# Antibody swaps against an Aureimonas ribbon-helix-helix domain-containing protein

Target, the ribbon-helix-helix domain-containing protein from Aureimonas: MPPRTGKTSAIVLPPETWDTLKKVALVRALAGTAERGSVSEVIRALIDDAMPSLLAEIETHERGPKK

Starting antibody Fv (each chain numbered sequentially, with H: for heavy, L: for light and no prefix for the target): VH: EVQLVQSGAEVKKPGASVKVSCKASGFNFRKYYYHWVRQRPGQGLEWIGWISAKKGKTMFDPKFQGKARITVDASISTAYLELSRLRSDDTAVYYCSRGNGLYWGQGTLVTVSS VL: AVVMTQTPLSLPVTLGQPASISCKSSQSLVNEYGFTFLNWFQQRPGQSPKRLIYLVSERTSGVPDRFSGSGSGTDFTLKISRVEAEDLGVYYCWQLTRRPYTFGQGTKLEIK

Modelled complex:
């Protein structure tokens, strides 16, 4: 079993949200746009897409509204 | 039409390197994962590794770690397999394949002989 | 690594008769979300592999319905209900559930 290089934690999602994420994971794996049918892949992709906005939110707070 | 077109046959001497290309057309190249697969003469298929065209991240079967390198050039919709320190038992047909194995290149014969 | 074992390695058949090919994995191919990425491929002489079946039992578009896949966990089967001359070639299972993604050794279908 390969060693983990990231941090892990758990989140609670509504059952229908969980089911949707599993279906997206499967669809992407079958299409060849994701490596595996893993909900973790779907969530990481969403976070990666949102990361610039998240970083900007932090920067705005730390610098204040000078701009 | 989805196509994966590979570079032509190569003849190399032991110790040399080779770089095989796999040019994609008919779809958005950077959305997909690409596999490289080897078939030695008269033998079965062997998975070498994959690359994410979006992120450039790769993974290899341990027996190809340090032997194979996989890269992409998204500007020309092309994936590459590079093999180093070639030996005669690296003689094989090398295939690229998109994602879940629906589409395959035509294969590239690499012959390693002294 | 997951070892995929195909039997038989050579399968001579008479045209019009059924054929059955087994693929067994050394570990369960069901991932943590309940998916089994087990595919079947046909390789005709001198050609690239062609996907016949994905997700154990789903037929790829354009594949004749005489081809079917079944199984679960570690035990999988490809069946051809009536072998035709064009079915000549080597058949491979390929698992895409657990890295490294391994193939079976191949089964050569030979027409008597």
């Amino acid at each position: 079993m390969p060693p983990r290089t990231g941090k892990t934690s758990a989140i609670v999602l509504p059952p229908e949200t969980w089911d949707t994420l599993k279906k997206v994971a499967l669809v992407r794996a079958l299409a060849g746009t994701a490596e595996r049918g893993s909900v973790s892949e779907v969530i990481r992709a969403l976070i990666d897409d949102a990361m610039p906005s998240l970083l900007a939110e932090i920067e705005t707070h730390e610098r204040g509204p000078k701009k | 039409e989805v196509q994966l077109v590979q570079s032509g046959a190569e003849v190399k001497k032991p110790g040399a390197s080779v770089k095989v290309s796999c040019k994609a057309s008919g779809f958005n190249f950077r959305k997909y994962y690409y596999h490289w697969v080897r078939q030695r003469p008269g033998q079965g298929l062997e998975w070498i590794g994959w690359i994410s065209a979006k992120k450039g991240k790769t993974m290899f079967d341990p027996k190809f770690q340090g032997k194979a390198r996989i890269t992409v050039d998204a500007s020309i919709s092309t994936a590459y397999l590079e093999l180093s320190r070639l030996r005669s038992d690296d003689t094989a047909v090398y295939y690229c394949s998109r994602g879940n194995g629906l589409y395959w290149g035509q294969g590239t014969l690499v012959t390693v002989s002294s | 690594a997951v070892v995929m074992t195909q039997t038989p390695l050579s399968l001579p058949v008479t045209l019009g008769q059924p054929a059955s090919i087994s693929c067994k994995s050394s570990q369960s191919l069901v991932n943590e979300y309940g998916f089994t990425f087990l595919n079947w491929f046909q390789q005709r002489p001198g050609q690239s592999p062609k996907r016949l079946i994905y997700l154990v039992s789903e037929r790829t578009s354009g594949v004749p319905d005489r081809f079917s896949g079944s199984g679960s966990g570690t035990d999988f089967t490809l069946k051809i209900s009536r072998v035709e001359a064009e079915d000549l070639g080597v058949y491979y299972c390929w698992q895409l559930t657990r890295r490294p993604y391994t193939f079976g050794q191949g089964t050569k279908l030979e027409i008597k």

All structures and outcomes described here are computed predictions, and none has been measured in an experiment.

## The light chain against the target helix

Q: Design 1 swaps K to Y at position H:31, F to L at L:35 and F to W at L:37. How does it compare with the starting antibody?

A: Predicted binding is greatly reduced, so the start remains the current lead. There, L:F35 rests against target K22, L26 and G37, L:F37 covers L26, A29, L30 and G37, and H:K31 only grazes the target. Resizing both rings may spoil their fit, but the variant cannot be placed reliably.

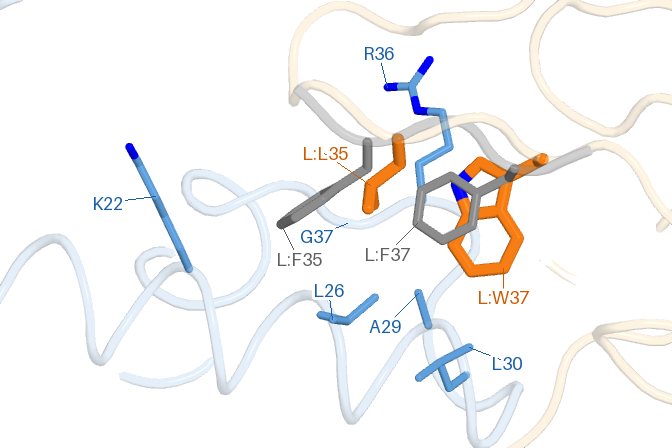
F to W at L:37 and F to L at L:35 near target K22, L26 and L30, with old side chains gray, new ones orange and target residues blue. In every panel, a dashed line is a polar contact in that particular model; the text follows the consensus of the predictions, so the two can differ.

Q: What happens in design 2, with W to R at position H:50, F to W at L:35, F to L at L:37 and L to R at L:55?

A: The modelled interface deteriorates. H:R50 replaces a hydrogen bond to target E35 with a salt bridge, and L:W35 and L:R55 still reach the helix. However, L:L37 only brushes the surface that phenylalanine covers, and this looser nonpolar fit may outweigh the new charge pair.

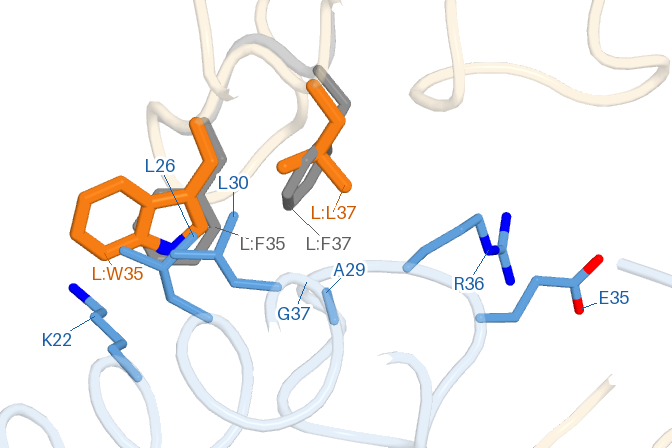
F to L at L:37 and F to W at L:35, beside target K22, L26, A29 and L30.

Q: Design 3 combines K to T at position H:55, F to Y at L:37 and R to N at L:99. What is the effect?

A: The combination is expected to hurt badly. Its placement is uncertain, but neutral side chains cannot keep the salt bridges from H:K55 to target D48 and from L:R99 to E35. Tyrosine also brings a hydroxyl to a largely nonpolar patch.

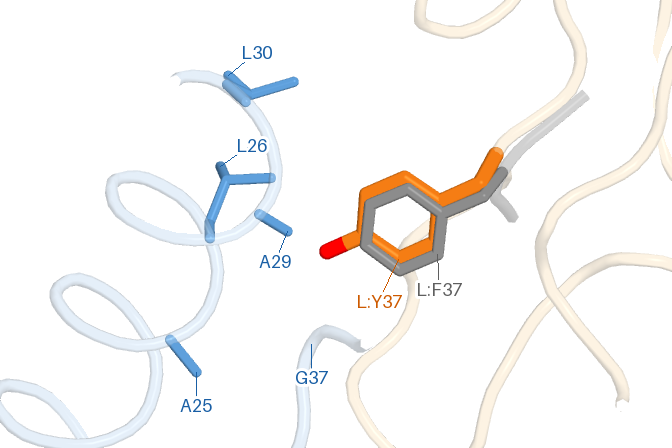
F to Y at L:37, with target A25, L26, A29, L30 and G37.

## The target loop and its flanks

Q: How does design 4 fare, with Y to E at position H:33, N to M at H:100 and F to N at L:37?

A: It is predicted to impair binding severely, and no dependable arrangement emerges. In the current lead, H:Y33 lies along target T33, A34 and E35, while H:N100 touches L30. Glutamate could repel E35, and L:N37 gives up a hydrophobic ring, but the swaps cannot be judged separately.

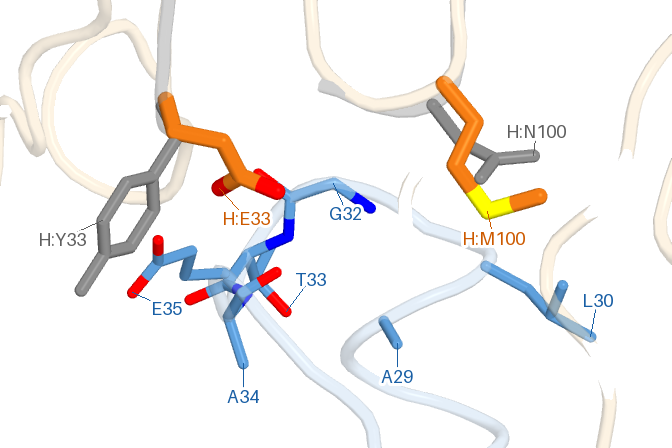
Y to E at H:33 and N to M at H:100, overlaid on the earlier pose near target A29, L30 and E35.

Q: Design 5 makes Y to F at position H:33, R to K at L:99 and Y to F at L:101. What follows?

A: Predicted binding is reduced. Phenylalanine lacks the hydroxyl with which L:Y101 can hydrogen-bond to target E35, and lysine offers that carboxylate a different geometry from L:R99. A poorer hold on E35 is plausible, though the variant's structure is too uncertain to show it.

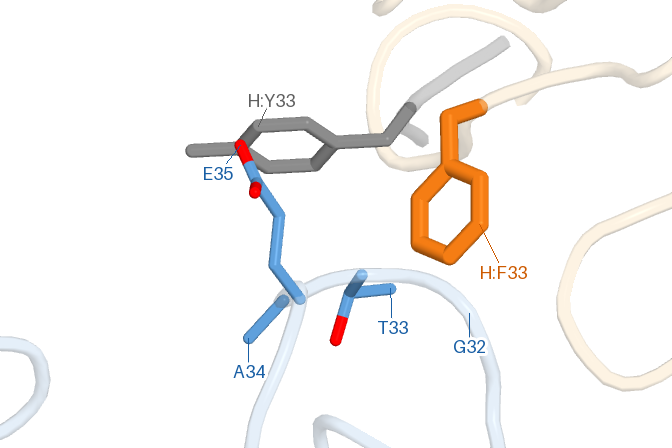
Y to F at H:33, alongside target G32 through E35.

Q: What comes of design 6, with Y to R at position H:32, Y to G at L:33, L to R at L:55 and T to S at L:97?

A: The modelled interface deteriorates sharply, leaving the new contacts unclear. In the current lead, H:Y32 meets target A31 through T33, L:Y33 meets K22, S38 and V39, and L:L55 meets L26 and L30. L:T97 has no stable partner. Disturbing several packed surfaces together probably accounts for the loss.

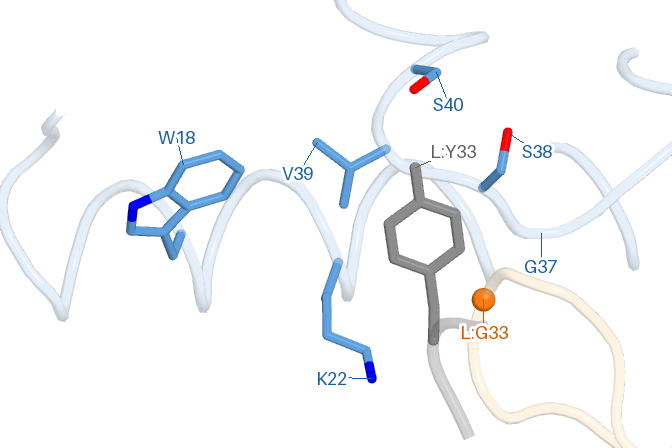
Y to G at L:33, near target K22, S38 and V39.

Q: Design 7 swaps Y to L at position H:32, N to F at H:100 and T to Y at L:97. How does the prediction respond?

A: These swaps are expected to hurt a great deal. Leucine replaces the ring lying over target A31 through T33, and the new aromatics may crowd the site, including the space H:N100 occupies beside L30. Without a trustworthy complex, this remains conjecture.

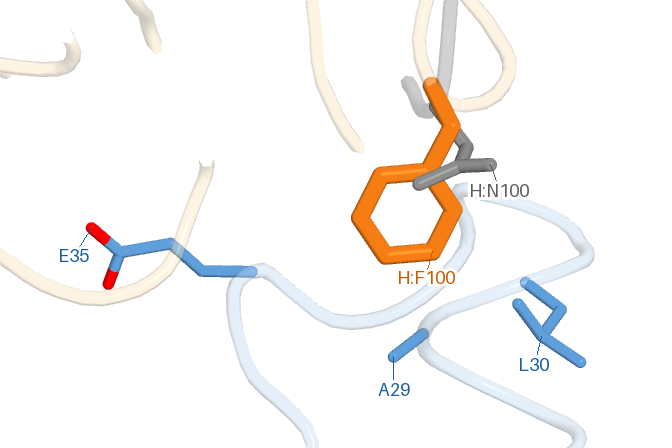
N to F at H:100, overlaid on the earlier pose with target A29, L30 and E35.

Q: What about design 8, with G to T at position H:99, L to S at L:55 and Y to P at L:101?

A: Predicted binding is much reduced, and the binding arrangement is unresolved. Serine offers little to target L26 and L30, and proline cannot reproduce tyrosine's hydrogen bond to E35. Threonine adds bulk where H:G99 skims G32, which might also distort that antibody loop.

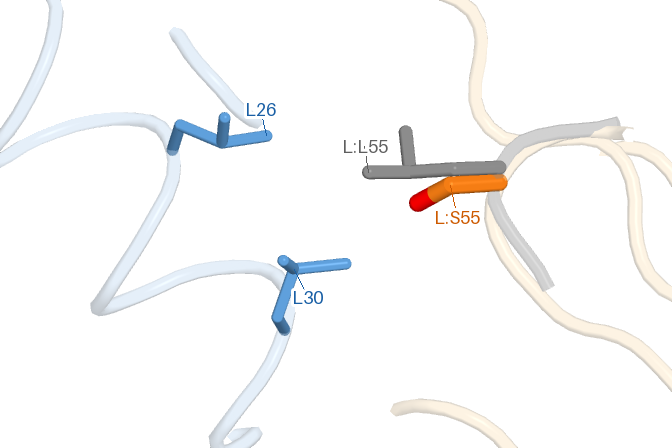
L to S at L:55, overlaid on the earlier pose beside target L26 and L30.

Q: Design 9 brings together Y to F at position H:33, F to W at L:35 and F to D at L:37. Does it help or hurt?

A: It is expected to hurt. H:F33 preserves the loop contacts, including the backbone hydrogen bond to target G32, and L:W35 keeps the old partners while adding A25. L:D37, however, loses all steady contact. The likeliest cause is a short, charged residue facing nonpolar L26, A29 and L30.

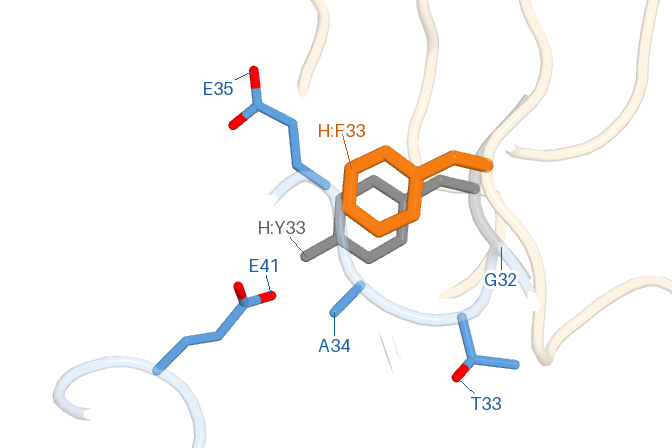
Y to F at H:33, with target G32 through E35 and E41.

Q: Where does design 10 stand, with Y to L at position H:33, N to R at H:100, F to V at L:35 and R to Y at L:99?

A: The set is predicted to impair binding. H:L33 retains the loop contacts, and H:R100 hydrogen-bonds to the backbone of target A29 and E35. Yet L:V35 scarcely reaches L26, L:Y99 leaves E35, and the hydrogen bonds from H:W50 to E35 and L:N31 to G37 disappear. The gains, including a bridge from H:K57 to E35, apparently do not compensate.

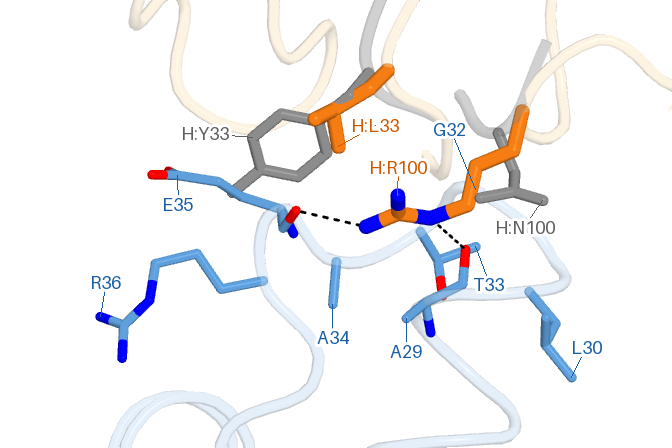
Y to L at H:33 and N to R at H:100, near target A29, G32 and E35.

## The helix leucines and the loop's charged residues

Q: Design 11 swaps F to D at position L:35, Y to V at L:54 and R to W at L:99. What is the result?

A: Predicted binding is reduced, with no reliable view of the new contacts. Aspartate seems a poor substitute for a ring against target L26, and valine may fall short of L30, which framework residue L:Y54 touches. Tryptophan cannot supply the salt bridge to E35.

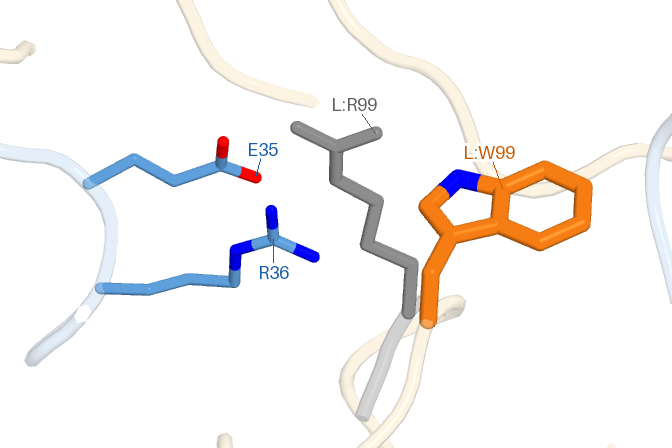
R to W at L:99, overlaid on the earlier pose by target E35 and R36.

Q: How does design 12 do, with Y to V at position H:33, F to Q at L:35, L to G at L:55 and Y to R at L:101?

A: The modelled interface deteriorates greatly. Arginine could in principle pair with target E35, but the other swaps remove side-chain surface from the loop and from around L26 and L30. That loss may dominate, although the complex is too poorly defined to tell.

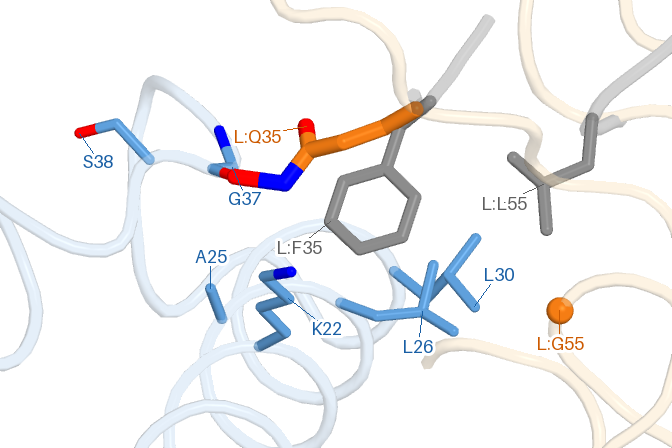
F to Q at L:35 and L to G at L:55, facing target K22, L26 and L30.

Q: Design 13 has Y to R at position H:33, R to F at L:99 and Y to V at L:101. What does this do?

A: It is predicted to impair binding heavily, and its position on the target is unsettled. All three original residues contact target E35. The light-chain swaps remove a salt bridge and a hydrogen bond, and a positive charge at H:33 seems unable to make up for them.

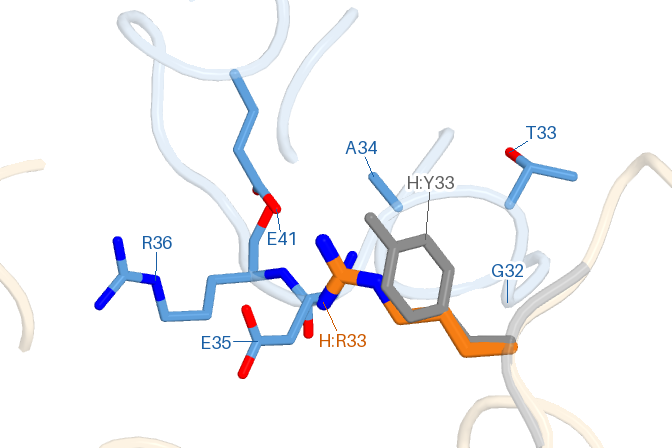
Y to R at H:33, overlaid on the earlier pose along target G32 through R36.

## The rim near target V39 and the heavy CDR3

Q: What happens in design 14, with N to M at position H:100, E to T at L:32, Y to D at L:33 and T to D at L:60?

A: Predicted binding is improved, and all four swaps pass into the current lead. H:M100 settles against target A29, whereas asparagine touches L30. L:D33 trades some of tyrosine's packing for hydrogen bonds, from its own backbone to K22 and to the backbone of V39. L:F37 loses its contact with L30.

Neither L:32 nor L:60 steadily touches the target before or after. A flexible nonpolar side chain at A29 and polar bonds at the rim are therefore plausible contributors, but neither is isolated. Methionine also appears in design 4, a reminder that a group's outcome says little about any one member.

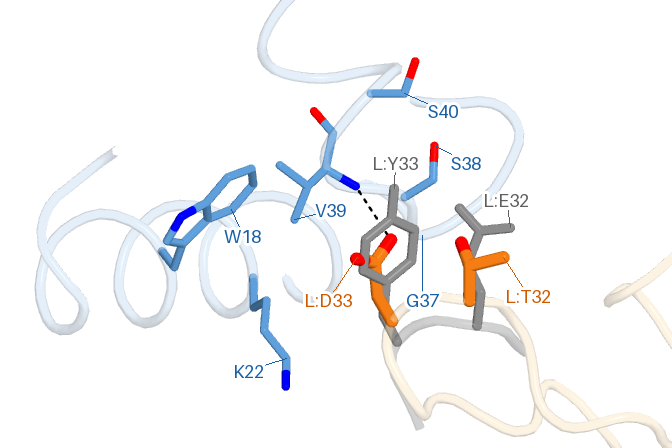
Y to D at L:33 and E to T at L:32, near target K22, S38 and V39.

## Around target E35

Q: Design 15 adds Y to S at position H:33, W to R at H:50 and R to Y at L:99 to the current lead. How does it compare?

A: These swaps are expected to hurt severely. They remove the H:Y33 and H:W50 rings from around target E35, along with the L:R99 salt bridge. The variant has no clear placement, but H:R50 apparently cannot replace that enclosure.

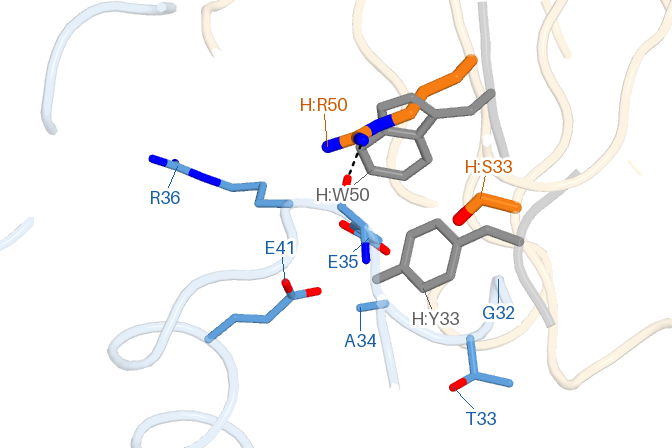
Y to S at H:33 and W to R at H:50, beside target G32 through R36.

Q: And design 16, with W to N at position H:50, Y to L at L:54 and Y to E at L:101?

A: Predicted binding is sharply reduced. Glutamate puts a negative charge where tyrosine hydrogen-bonds to target E35, so repulsion is a reasonable guess, though no credible structure confirms it. The other swaps also take rings away from E35 and L30.

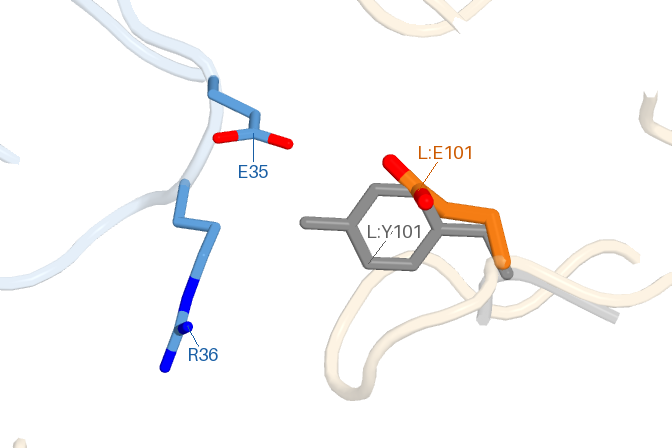
Y to E at L:101, next to target E35 and R36.

Q: Design 17 makes S to N at position H:52, R to H at L:98 and Y to K at L:101. What is the effect?

A: The modelled interface improves, and this design becomes the current lead. L:K101 still lies against target E35 but forms a salt bridge in place of tyrosine's hydrogen bond. Elsewhere, L:D33 gains contact with S38. Positions H:52 and L:98 have no lasting target contact in either design, so the charge pair is the most direct explanation, although indirect effects remain possible.

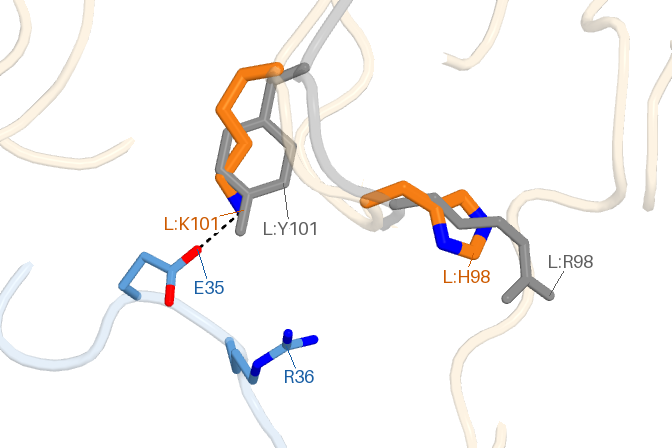
Y to K at L:101 and R to H at L:98, with target E35 and R36.

Q: Design 18 restores starting residues through M to N at position H:100, H to R at L:98 and K to Y at L:101. How does it fare?

A: The reversal is predicted to impair binding greatly, so the current lead stays. H:N100 touches target L30 and hydrogen-bonds to its backbone, but methionine's contact with A29 is gone. L:Y101 returns to a hydrogen bond with E35 instead of a salt bridge. This supports H:M100, L:H98 and L:K101 as a group without separating their shares.

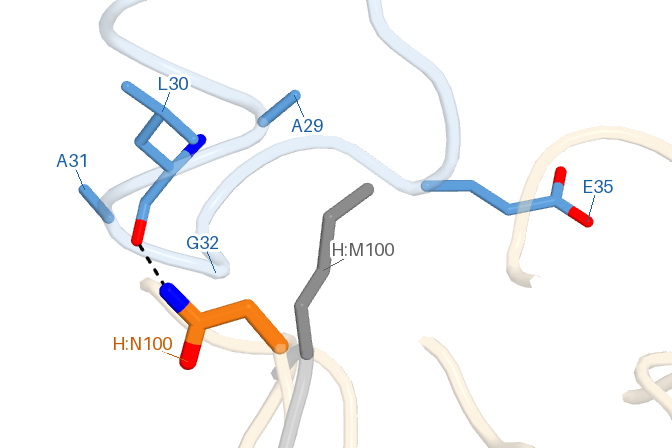
M to N at H:100, near target A29, L30 and A31.

## What this target wants from a binder

Design 17 is the best overall, with predicted binding greatly improved over the start and an interface modelled with moderate confidence. It carries H:M100, L:T32, L:D33 and L:D60 from design 14, plus H:N52, L:H98 and L:K101.

Its sequence: VH: EVQLVQSGAEVKKPGASVKVSCKASGFNFRKYYYHWVRQRPGQGLEWIGWINAKKGKTMFDPKFQGKARITVDASISTAYLELSRLRSDDTAVYYCSRGMGLYWGQGTLVTVSS VL: AVVMTQTPLSLPVTLGQPASISCKSSQSLVNTDGFTFLNWFQQRPGQSPKRLIYLVSERDSGVPDRFSGSGSGTDFTLKISRVEAEDLGVYYCWQLTHRPKTFGQGTKLEIK

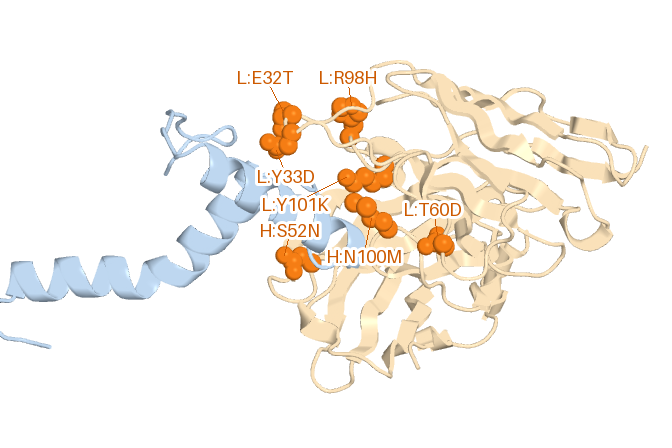
The whole final complex, with the target pale blue, the binder pale orange and side chains that differ from the start as orange spheres.

The predictions favor surrounding target E35 with both positive charges and rings: L:R99 and L:K101 form salt bridges, H:W50 gives a hydrogen bond and H:Y33 lies alongside. H:Y32 and H:Y33 also follow the adjoining loop. The backbone bond from H:33 to G32 survives with phenylalanine or leucine, though no design carrying either comes out ahead.

On the helix, they favor hydrophobic cover for target L26, A29 and L30, supplied by L:F35, L:F37, L:Y54, L:L55 and H:M100. Polar partners suit the edges, where L:N31 and L:D33 bond to the backbone of G37 and V39, and H:K54 and H:K55 pair with D49 and D48, respectively.

The predictions disfavor designs that put acid beside E35, strip away its polar partners, or place small or charged residues against the helix leucines. Every design that replaces H:Y33, L:F35, L:F37 or L:R99 fares worse. Because those swaps always come with others, keeping these residues is a sensible default rather than a proven requirement.